Researcher: How does a binder cover a helical surface where aromatic and aliphatic side chains lie right beside charged ones? That is the problem posed by our target, an ArsR family transcriptional regulator from Caballeronia.

The target sequence is: MAQYSQTAQFDVSFAALSDPVRRGVLEQLMRADASVTDLAERFHMTLTGMSKHIGVLERAELVTTEKVGRVRTCKLGSRRLEEESAWIENYRQMWAARFDALDSVIEELKRKEKRDGRKKRE

The starting design, a 94-residue minibinder, is: SNVPDMTDEDILAEAARIVREAQRINRKWAAAVETGDDSGAPTSEDLQTLEDGIPYLQEMADVIEDPEIKEAAETAAFMVDWLVIAILKRMLRQ

Structure prediction before any mutation:
Amino acid sequence: MAQYSQTAQFDVSFAALSDPVRRGVLEQLMRADASVTDLAERFHMTLTGMSKHIGVLERAELVTTEKVGRVRTCKLGSRRLEEESAWIENYRQMWAARFDALDSVIEELKRKEKRDGRKKRE
Amino acid sequence: SNVPDMTDEDILAEAARIVREAQRINRKWAAAVETGDDSGAPTSEDLQTLEDGIPYLQEMADVIEDPEIKEAAETAAFMVDWLVIAILKRMLRQ
Repeated sequence: MAQYSQTAQFDVSFAALSDPVRRGVLEQLMRADASVTDLAERFHMTLTGMSKHIGVLERAELVTTEKVGRVRTCKLGSRRLEEESAWIENYRQMWAARFDALDSVIEELKRKEKRDGRKKRE
Repeated sequence: SNVPDMTDEDILAEAARIVREAQRINRKWAAAVETGDDSGAPTSEDLQTLEDGIPYLQEMADVIEDPEIKEAAETAAFMVDWLVIAILKRMLRQ
């Protein structure tokens, strides 16, 4: 079965992981559990802002929270993501060629900019 | 307007740097998969390197007026962001 045909089933996890703050939160929780307050301080945002991110991650089942007294503690969800190794590996090989093509485009633009002095003024 | 002290050349250099970091990480990962040796899998440092570059590149793309340079920067940010997601999914699966 072609992995790409399951794009709709991956949209929730991709949406949850498409934000750099949420990715950083997950990386932190891979090292140790943390309170929502600690995460808000670490990522330089309000408690309300961090709670929104935690809610997105919790709805995607990537984290769980529990309240111990007045402290809301976050940890990685106990549920592992579905096995996607073959799909990720196949798509990763295709992206290698795309990165090479993009590098070539960027290098051509750099040559044009140098040759033409293509600096923009406002 | 352009960000102060940044040129189109500086923007392209940053896009090139991030794309090349993504290439290095992706190639190292491919080799690790081929050998079955997890020591070459992407690391937390690799993930951080890519993640640190994306917001800056996106911010630069927002202020670029040249449509070709803007598109290149946006495409770089998009492709690197996707690679970040793939790496994170692998790490969470472990």

Modeller: Every structure and outcome here is a computed prediction, with no experimental test behind it.

Researcher: The first round is M79R, in the binder's third helix, where methionine rests against target W95, R98, F99 and L102. Is the variant affinity-enhancing, affinity-reducing or neutral?

Modeller: Strongly affinity-reducing, by prediction, so the start remains the best design so far. No reliable bound arrangement emerges. Plausibly, a positive charge is unwelcome among hydrophobic residues and beside target R98.

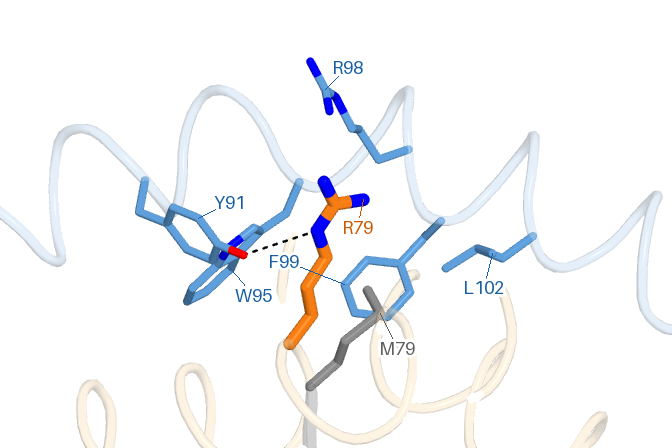
M79R is shown with the old side chain gray, the new one orange, and target Y91, W95, R98, F99 and L102 blue. In every panel, a dashed line is a polar contact in that particular model; only those that persist from model to model count as bonds in the text.

Researcher: In A15L/R93A, the first-helix alanine grazes target I106, and the third-helix arginine hydrogen-bonds to target S85. Is binding increased, decreased or unchanged?

Modeller: Predicted binding is increased, and both changes carry forward. Binder L15 packs against target I106, and A93 against target L81. Binder V19 also reaches I106. Better hydrophobic coverage is a likely reason, though neither change can be credited alone.

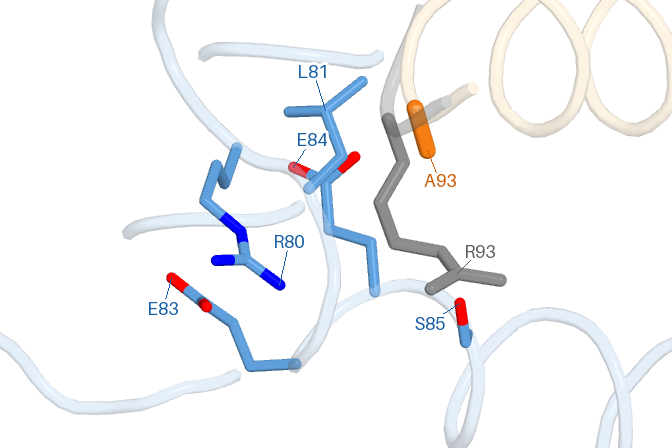
R93A is shown with target R80, L81, E83, E84 and S85.

Researcher: Binder A13, in the first helix, has no lasting target contact. Does A13D show enhanced affinity over the best design so far?

Modeller: No, modelled affinity is comparable, and alanine stays. The aspartate forms a salt bridge with target K110, which may only repay the cost of drawing both charges away from water.

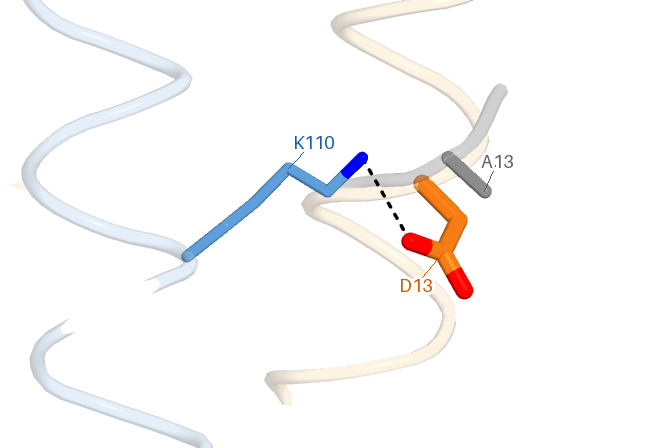
A13D appears beside target K110.

Researcher: Binder E68, in the third helix, lies against target L109 and pairs with K112. Would E68H be a step backward?

Modeller: No, the prediction is more like standing still, and E68 stays. Histidine loses the salt bridge and only brushes L109, suggesting those contacts contribute little.

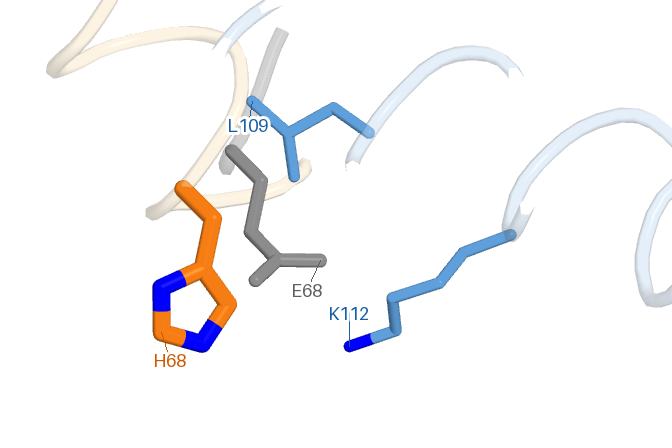
E68H is drawn with target L109 and K112.

Researcher: A turn along, binder A72 lightly touches target L102, I106 and L109. How would you classify A72L?

Modeller: As affinity-reducing in the model, so it is dropped. Leucine packs against target L102, V105 and L109, and binder V80 meets target F99, but binder T75 loses L102. The added bulk may shift how the helix sits.

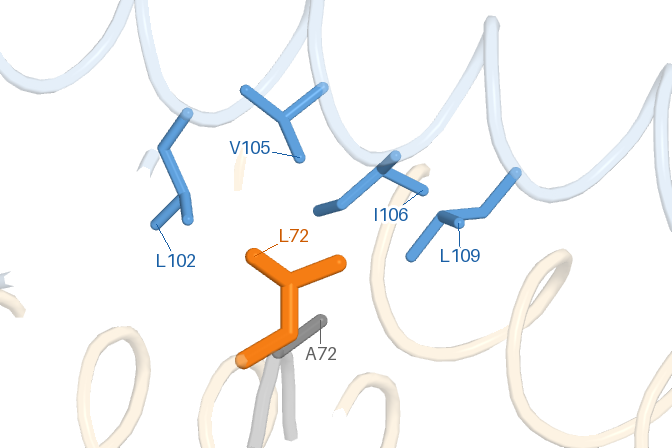
A72L is shown among target L102, V105, I106 and L109.

Researcher: V19I/A72E changes that same alanine and a first-helix valine that contacts target L102, D103 and I106. What is the effect on binding?

Modeller: A predicted decrease, and neither is kept. I19 retains the valine's partners, while E72 lies against target L102, V105 and I106. A carboxylate there probably pays for shedding water, but the isoleucine could share the blame.

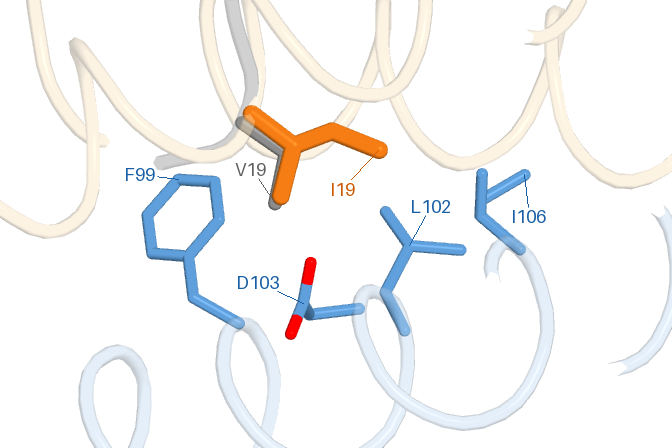
V19I appears with target F99, L102, D103 and I106.

Researcher: Binder N26, in the first helix, only skims target R92, W95 and A96. Does N26F enhance affinity?

Modeller: Yes, predicted affinity is enhanced, making this the best design so far. Phenylalanine packs against those residues and target F99. Nearby, binder W29 and V33 reach target E89, and binder E34 pairs with R92, although binder R27 loses its salt bridge to target D100. The ring seems to fill an aromatic patch that the small, polar amide leaves uncovered.

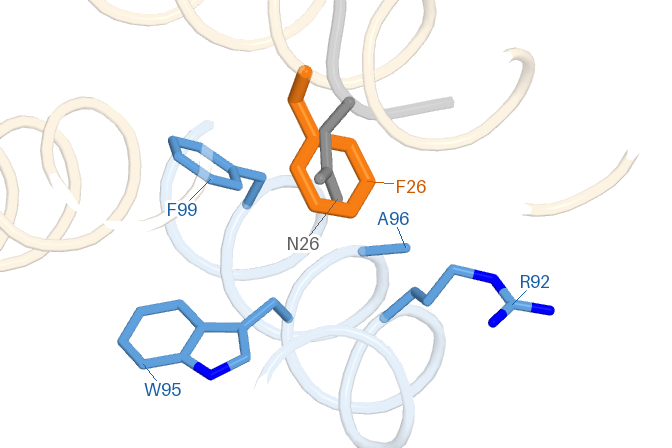
N26F is drawn with target R92, W95, A96 and F99.

Researcher: In P4E/R20K, the loop proline grazes target R121, while the first-helix arginine forms salt bridges with target D103 and E107 and leans on the latter. Is this a step backward?

Modeller: Yes, modelled binding worsens, and both are discarded. E4 finds no stable partner, and K20 keeps the salt bridges without the packing. Losing arginine's broad end group or proline's rigidity could be responsible.

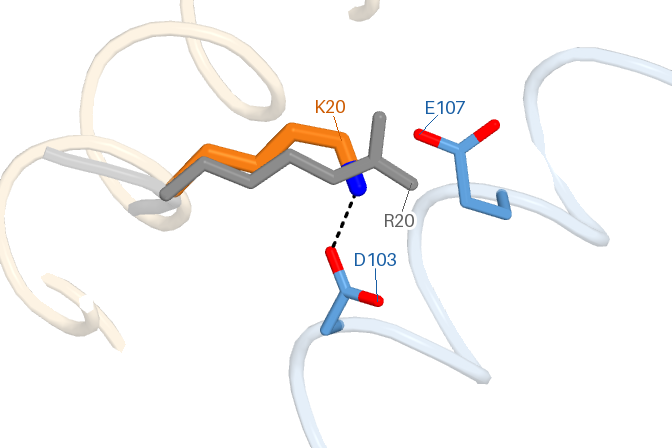
R20K is shown with target D103 and E107.

Researcher: Binder F78, in the third helix, rests on target W95. Is F78Y enhancing, reducing or neutral?

Modeller: It reduces computed affinity, so F78 stays. Tyrosine still meets W95, but binder L83 loses target F99, and binder E51 comes near the like-charged target E27. The hydroxyl may disturb the fit, though the local contacts do not show how.

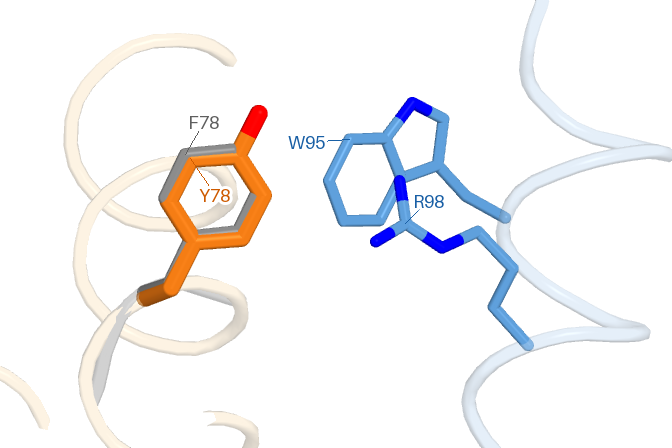
F78Y appears with target W95 and R98.

Researcher: For E34N/Q94N, the first-helix glutamate pairs with target R92, and the terminal glutamine brushes target R80. Does binding rise, fall or hold?

Modeller: It is predicted to fall, and neither change stays. N34 hardly reaches R92, and N94 has no consistent contact. The lost salt bridge is a reasonable suspect, but this round does not isolate it.

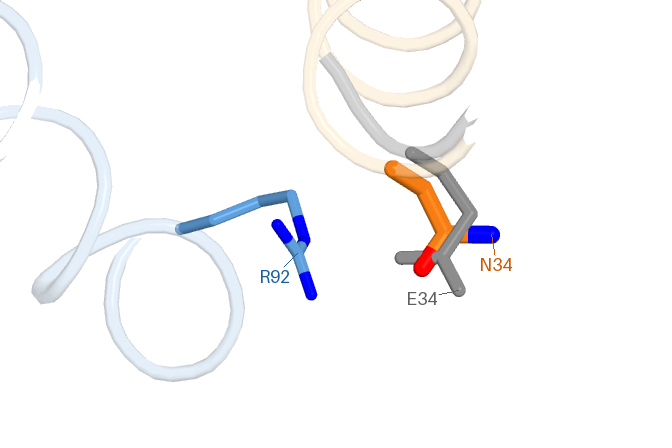
E34N is drawn beside target R92.

Researcher: Binder M79 still sits against target W95, R98, F99 and L102. Does M79A improve on the best design so far?

Modeller: No, expected affinity is greatly diminished, so methionine stays. Alanine keeps W95 and F99 but loses R98 and L102. It may leave a gap in this design, though that need not be the whole explanation.

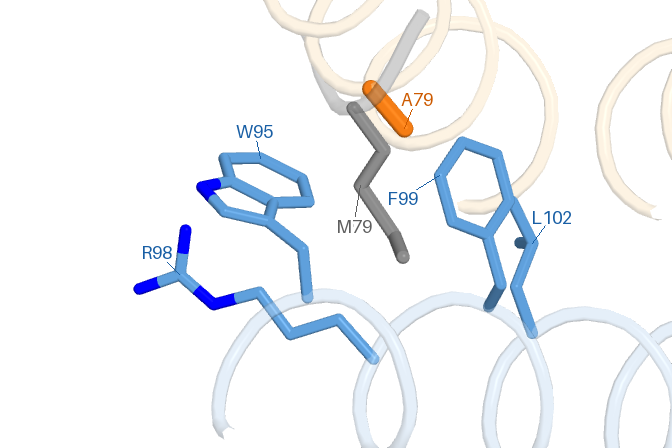
M79A is shown with target W95, R98, F99 and L102.

Researcher: Binder K89, late in the third helix, now lies against target L17, L81, E84, S85 and I88. Would K89T set the binder back?

Modeller: No, it is a large predicted step forward and is kept. Threonine retains those partners except L17, and binder L92 gains a backbone-to-backbone hydrogen bond with target L81. Removing the long, charged side chain may let this end of the helix settle against the target.

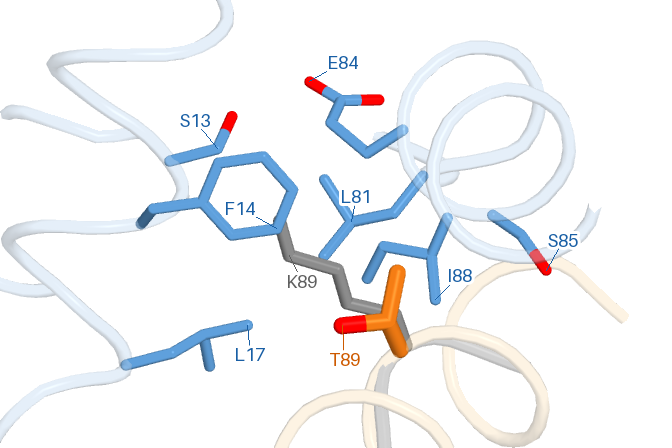
K89T appears among target S13, F14, L17, L81, E84, S85 and I88.

Researcher: M79N again replaces the methionine contacting target W95, R98, F99 and L102. How does this variant classify?

Modeller: Neutral in predicted affinity, and it is not adopted. Asparagine touches W95 and F99, while binder E34 loses its bridge to target R92. Alanine has the same partners, so contacts do not explain their different outcomes. Asparagine's greater size could matter, as could the T89 now in the binder.

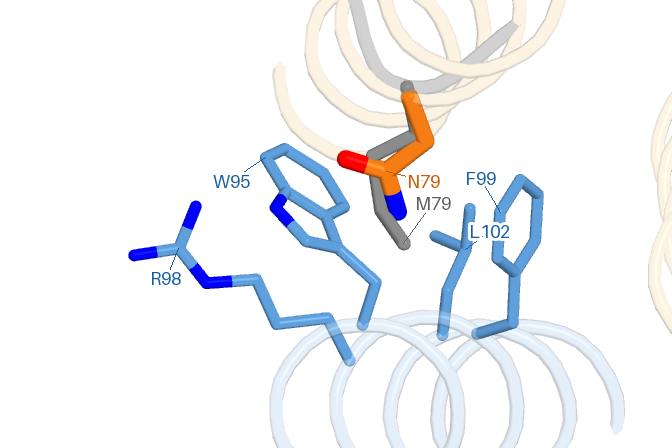
M79N is drawn with target W95, R98, F99 and L102.

Researcher: In F26L/W82E, the phenylalanine covers target R92, W95, A96 and F99, and the third-helix tryptophan contacts target I88 and W95. What happens to binding?

Modeller: It decreases in the model, so both rings stay. L26 keeps only W95 and F99, and E82 trades its packing for a salt bridge with target R98. Binder W29 and V33 also lose contacts. Reduced hydrophobic coverage is the likely cost, with each change's share unknown.

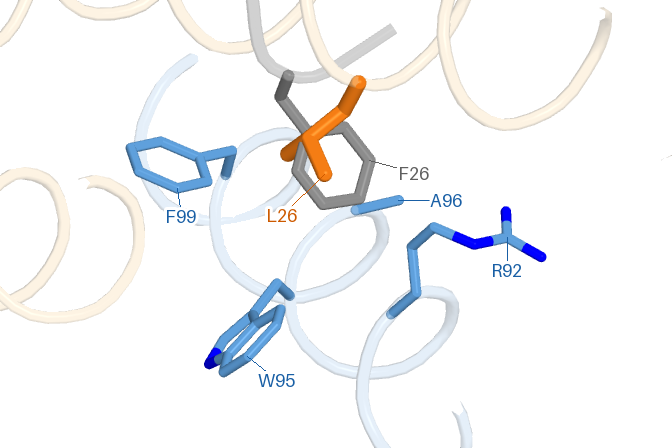
F26L is shown with target R92, W95, A96 and F99.

Researcher: Binder A41 sits in a loop without persistent target contact. Does A41G give higher affinity?

Modeller: No, computed affinity is comparable, and alanine remains. Glycine finds no partner either, as one might expect away from the interface.

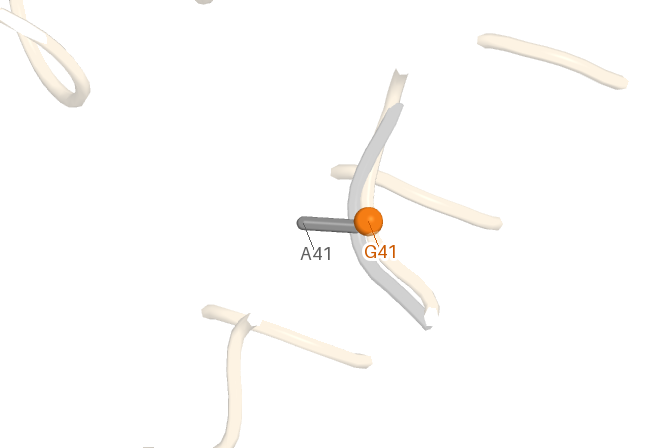
A41G is shown with no target residue near enough to draw.

Researcher: Binder D8, in the first helix, is close to the similarly negative target E113. Would D8Q lose ground?

Modeller: No, predicted binding stands about still, and D8 stays. Glutamine hydrogen-bonds to E113, while binder V19 loses contact with target D103. Water may already screen the repulsion at this edge, leaving little to gain.

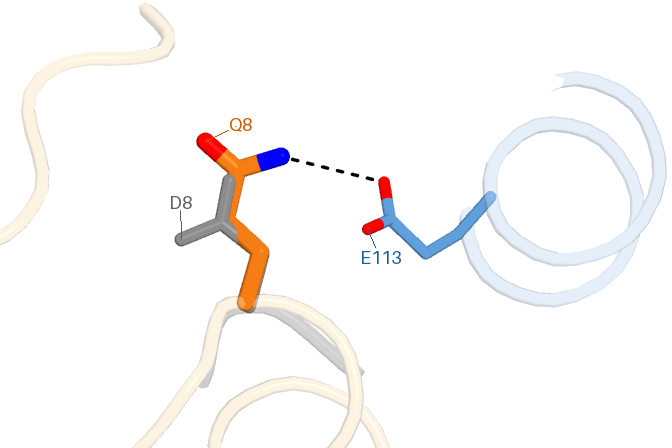
D8Q appears beside target E113.

Researcher: In the same helix, binder A16 skims target I106, E107 and K110. Is A16G enhancing, reducing or neutral?

Modeller: Neutral, by prediction, and it is not kept. Glycine still brushes I106 and K110, so the methyl group appears to add little.

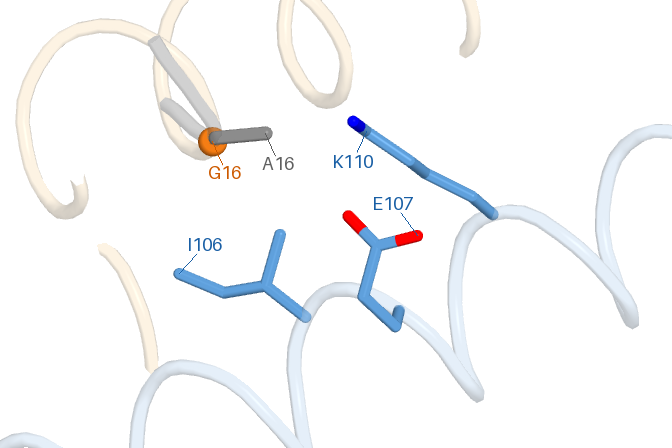
A16G is drawn with target I106, E107 and K110.

Researcher: In W82F/T89K, the tryptophan meets target I88 and W95, and the threonine meets target L81, E84, S85 and I88. Is binding increased, decreased or unchanged?

Modeller: Sharply decreased in the prediction, so both are rejected. F82 adds target F10, F14 and W87 to its contacts. Binder K89 lies against target L81, E82 and S85 and pairs with target E89, which binder R90 loses. The backbone hydrogen bond from binder L92 to target L81 also disappears. That fits lysine's earlier disadvantage, though W82F may contribute.

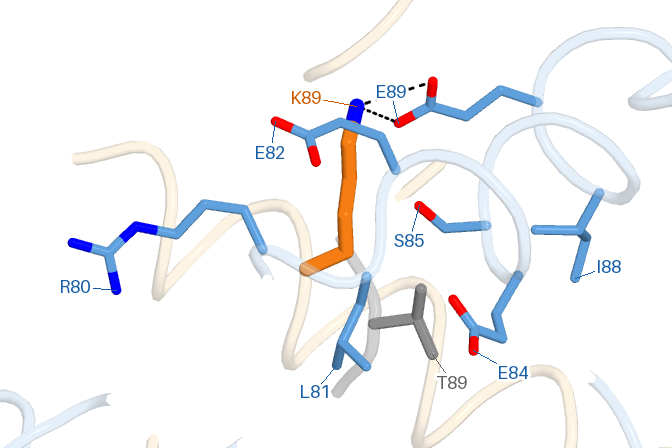
T89K is shown among target R80, L81, E82, E84, S85, I88 and E89.

Researcher: T89F/Q94Y replaces that same threonine and the terminal glutamine, which has a backbone hydrogen bond with target R80. Is affinity enhanced?

Modeller: No, modelled affinity is comparable, and neither carries forward. F89 keeps threonine's partners and adds target S13, F14 and L17, while Y94 preserves the hydrogen bond. There seems to be room for a ring, so lysine's drawback is perhaps charge or flexibility more than size.

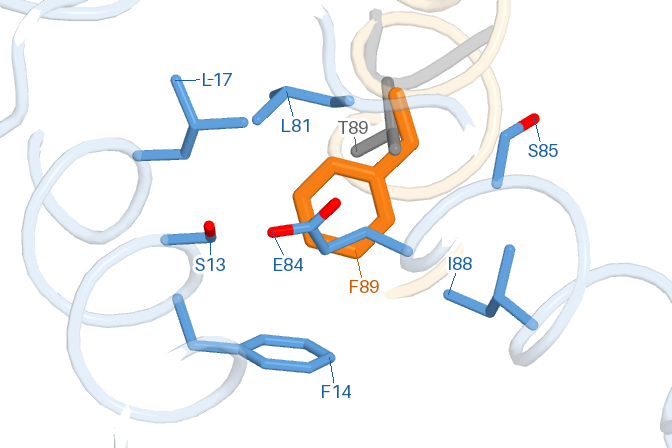
T89F appears among target S13, F14, L17, L81, E84, S85 and I88.

Researcher: Which design is best overall?

Modeller: The one carrying A15L/N26F/K89T/R93A, which is predicted to bind far better than the start, with a confidently modelled interface.

Its sequence is: SNVPDMTDEDILAELARIVREAQRIFRKWAAAVETGDDSGAPTSEDLQTLEDGIPYLQEMADVIEDPEIKEAAETAAFMVDWLVIAILTRMLAQ

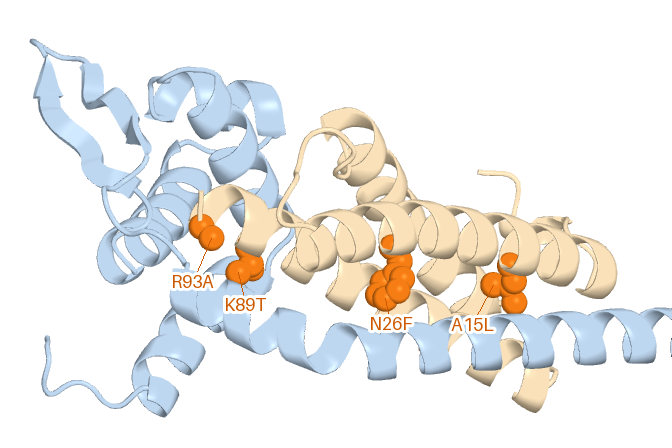
The final complex shows the target in pale blue and the binder in pale orange, with side chains that differ from the start as orange spheres.

Researcher: What does this target want from a binder?

Modeller: The predictions favor hydrophobic coverage along target W95, F99, L102 and I106. On the binder, that means an aromatic ring at 26, phenylalanine over tyrosine at 78, and methionine at 79, although asparagine is tolerated there alongside T89. L15 with A93, and keeping W82, have support only from paired changes.

Near target L81 and I88, they favor an uncharged residue at binder 89, with threonine best supported, and a backbone hydrogen bond from binder L92. The best design also pairs binder R20 with target D103 and E107, and binder E34 with target R92, while adjusting charges at binder 8, 13 or 68 makes little difference.

They argue against arginine or alanine at binder 79, lysine at 89, and larger side chains in place of A72. Extra contacts alone do not assure stronger predicted binding.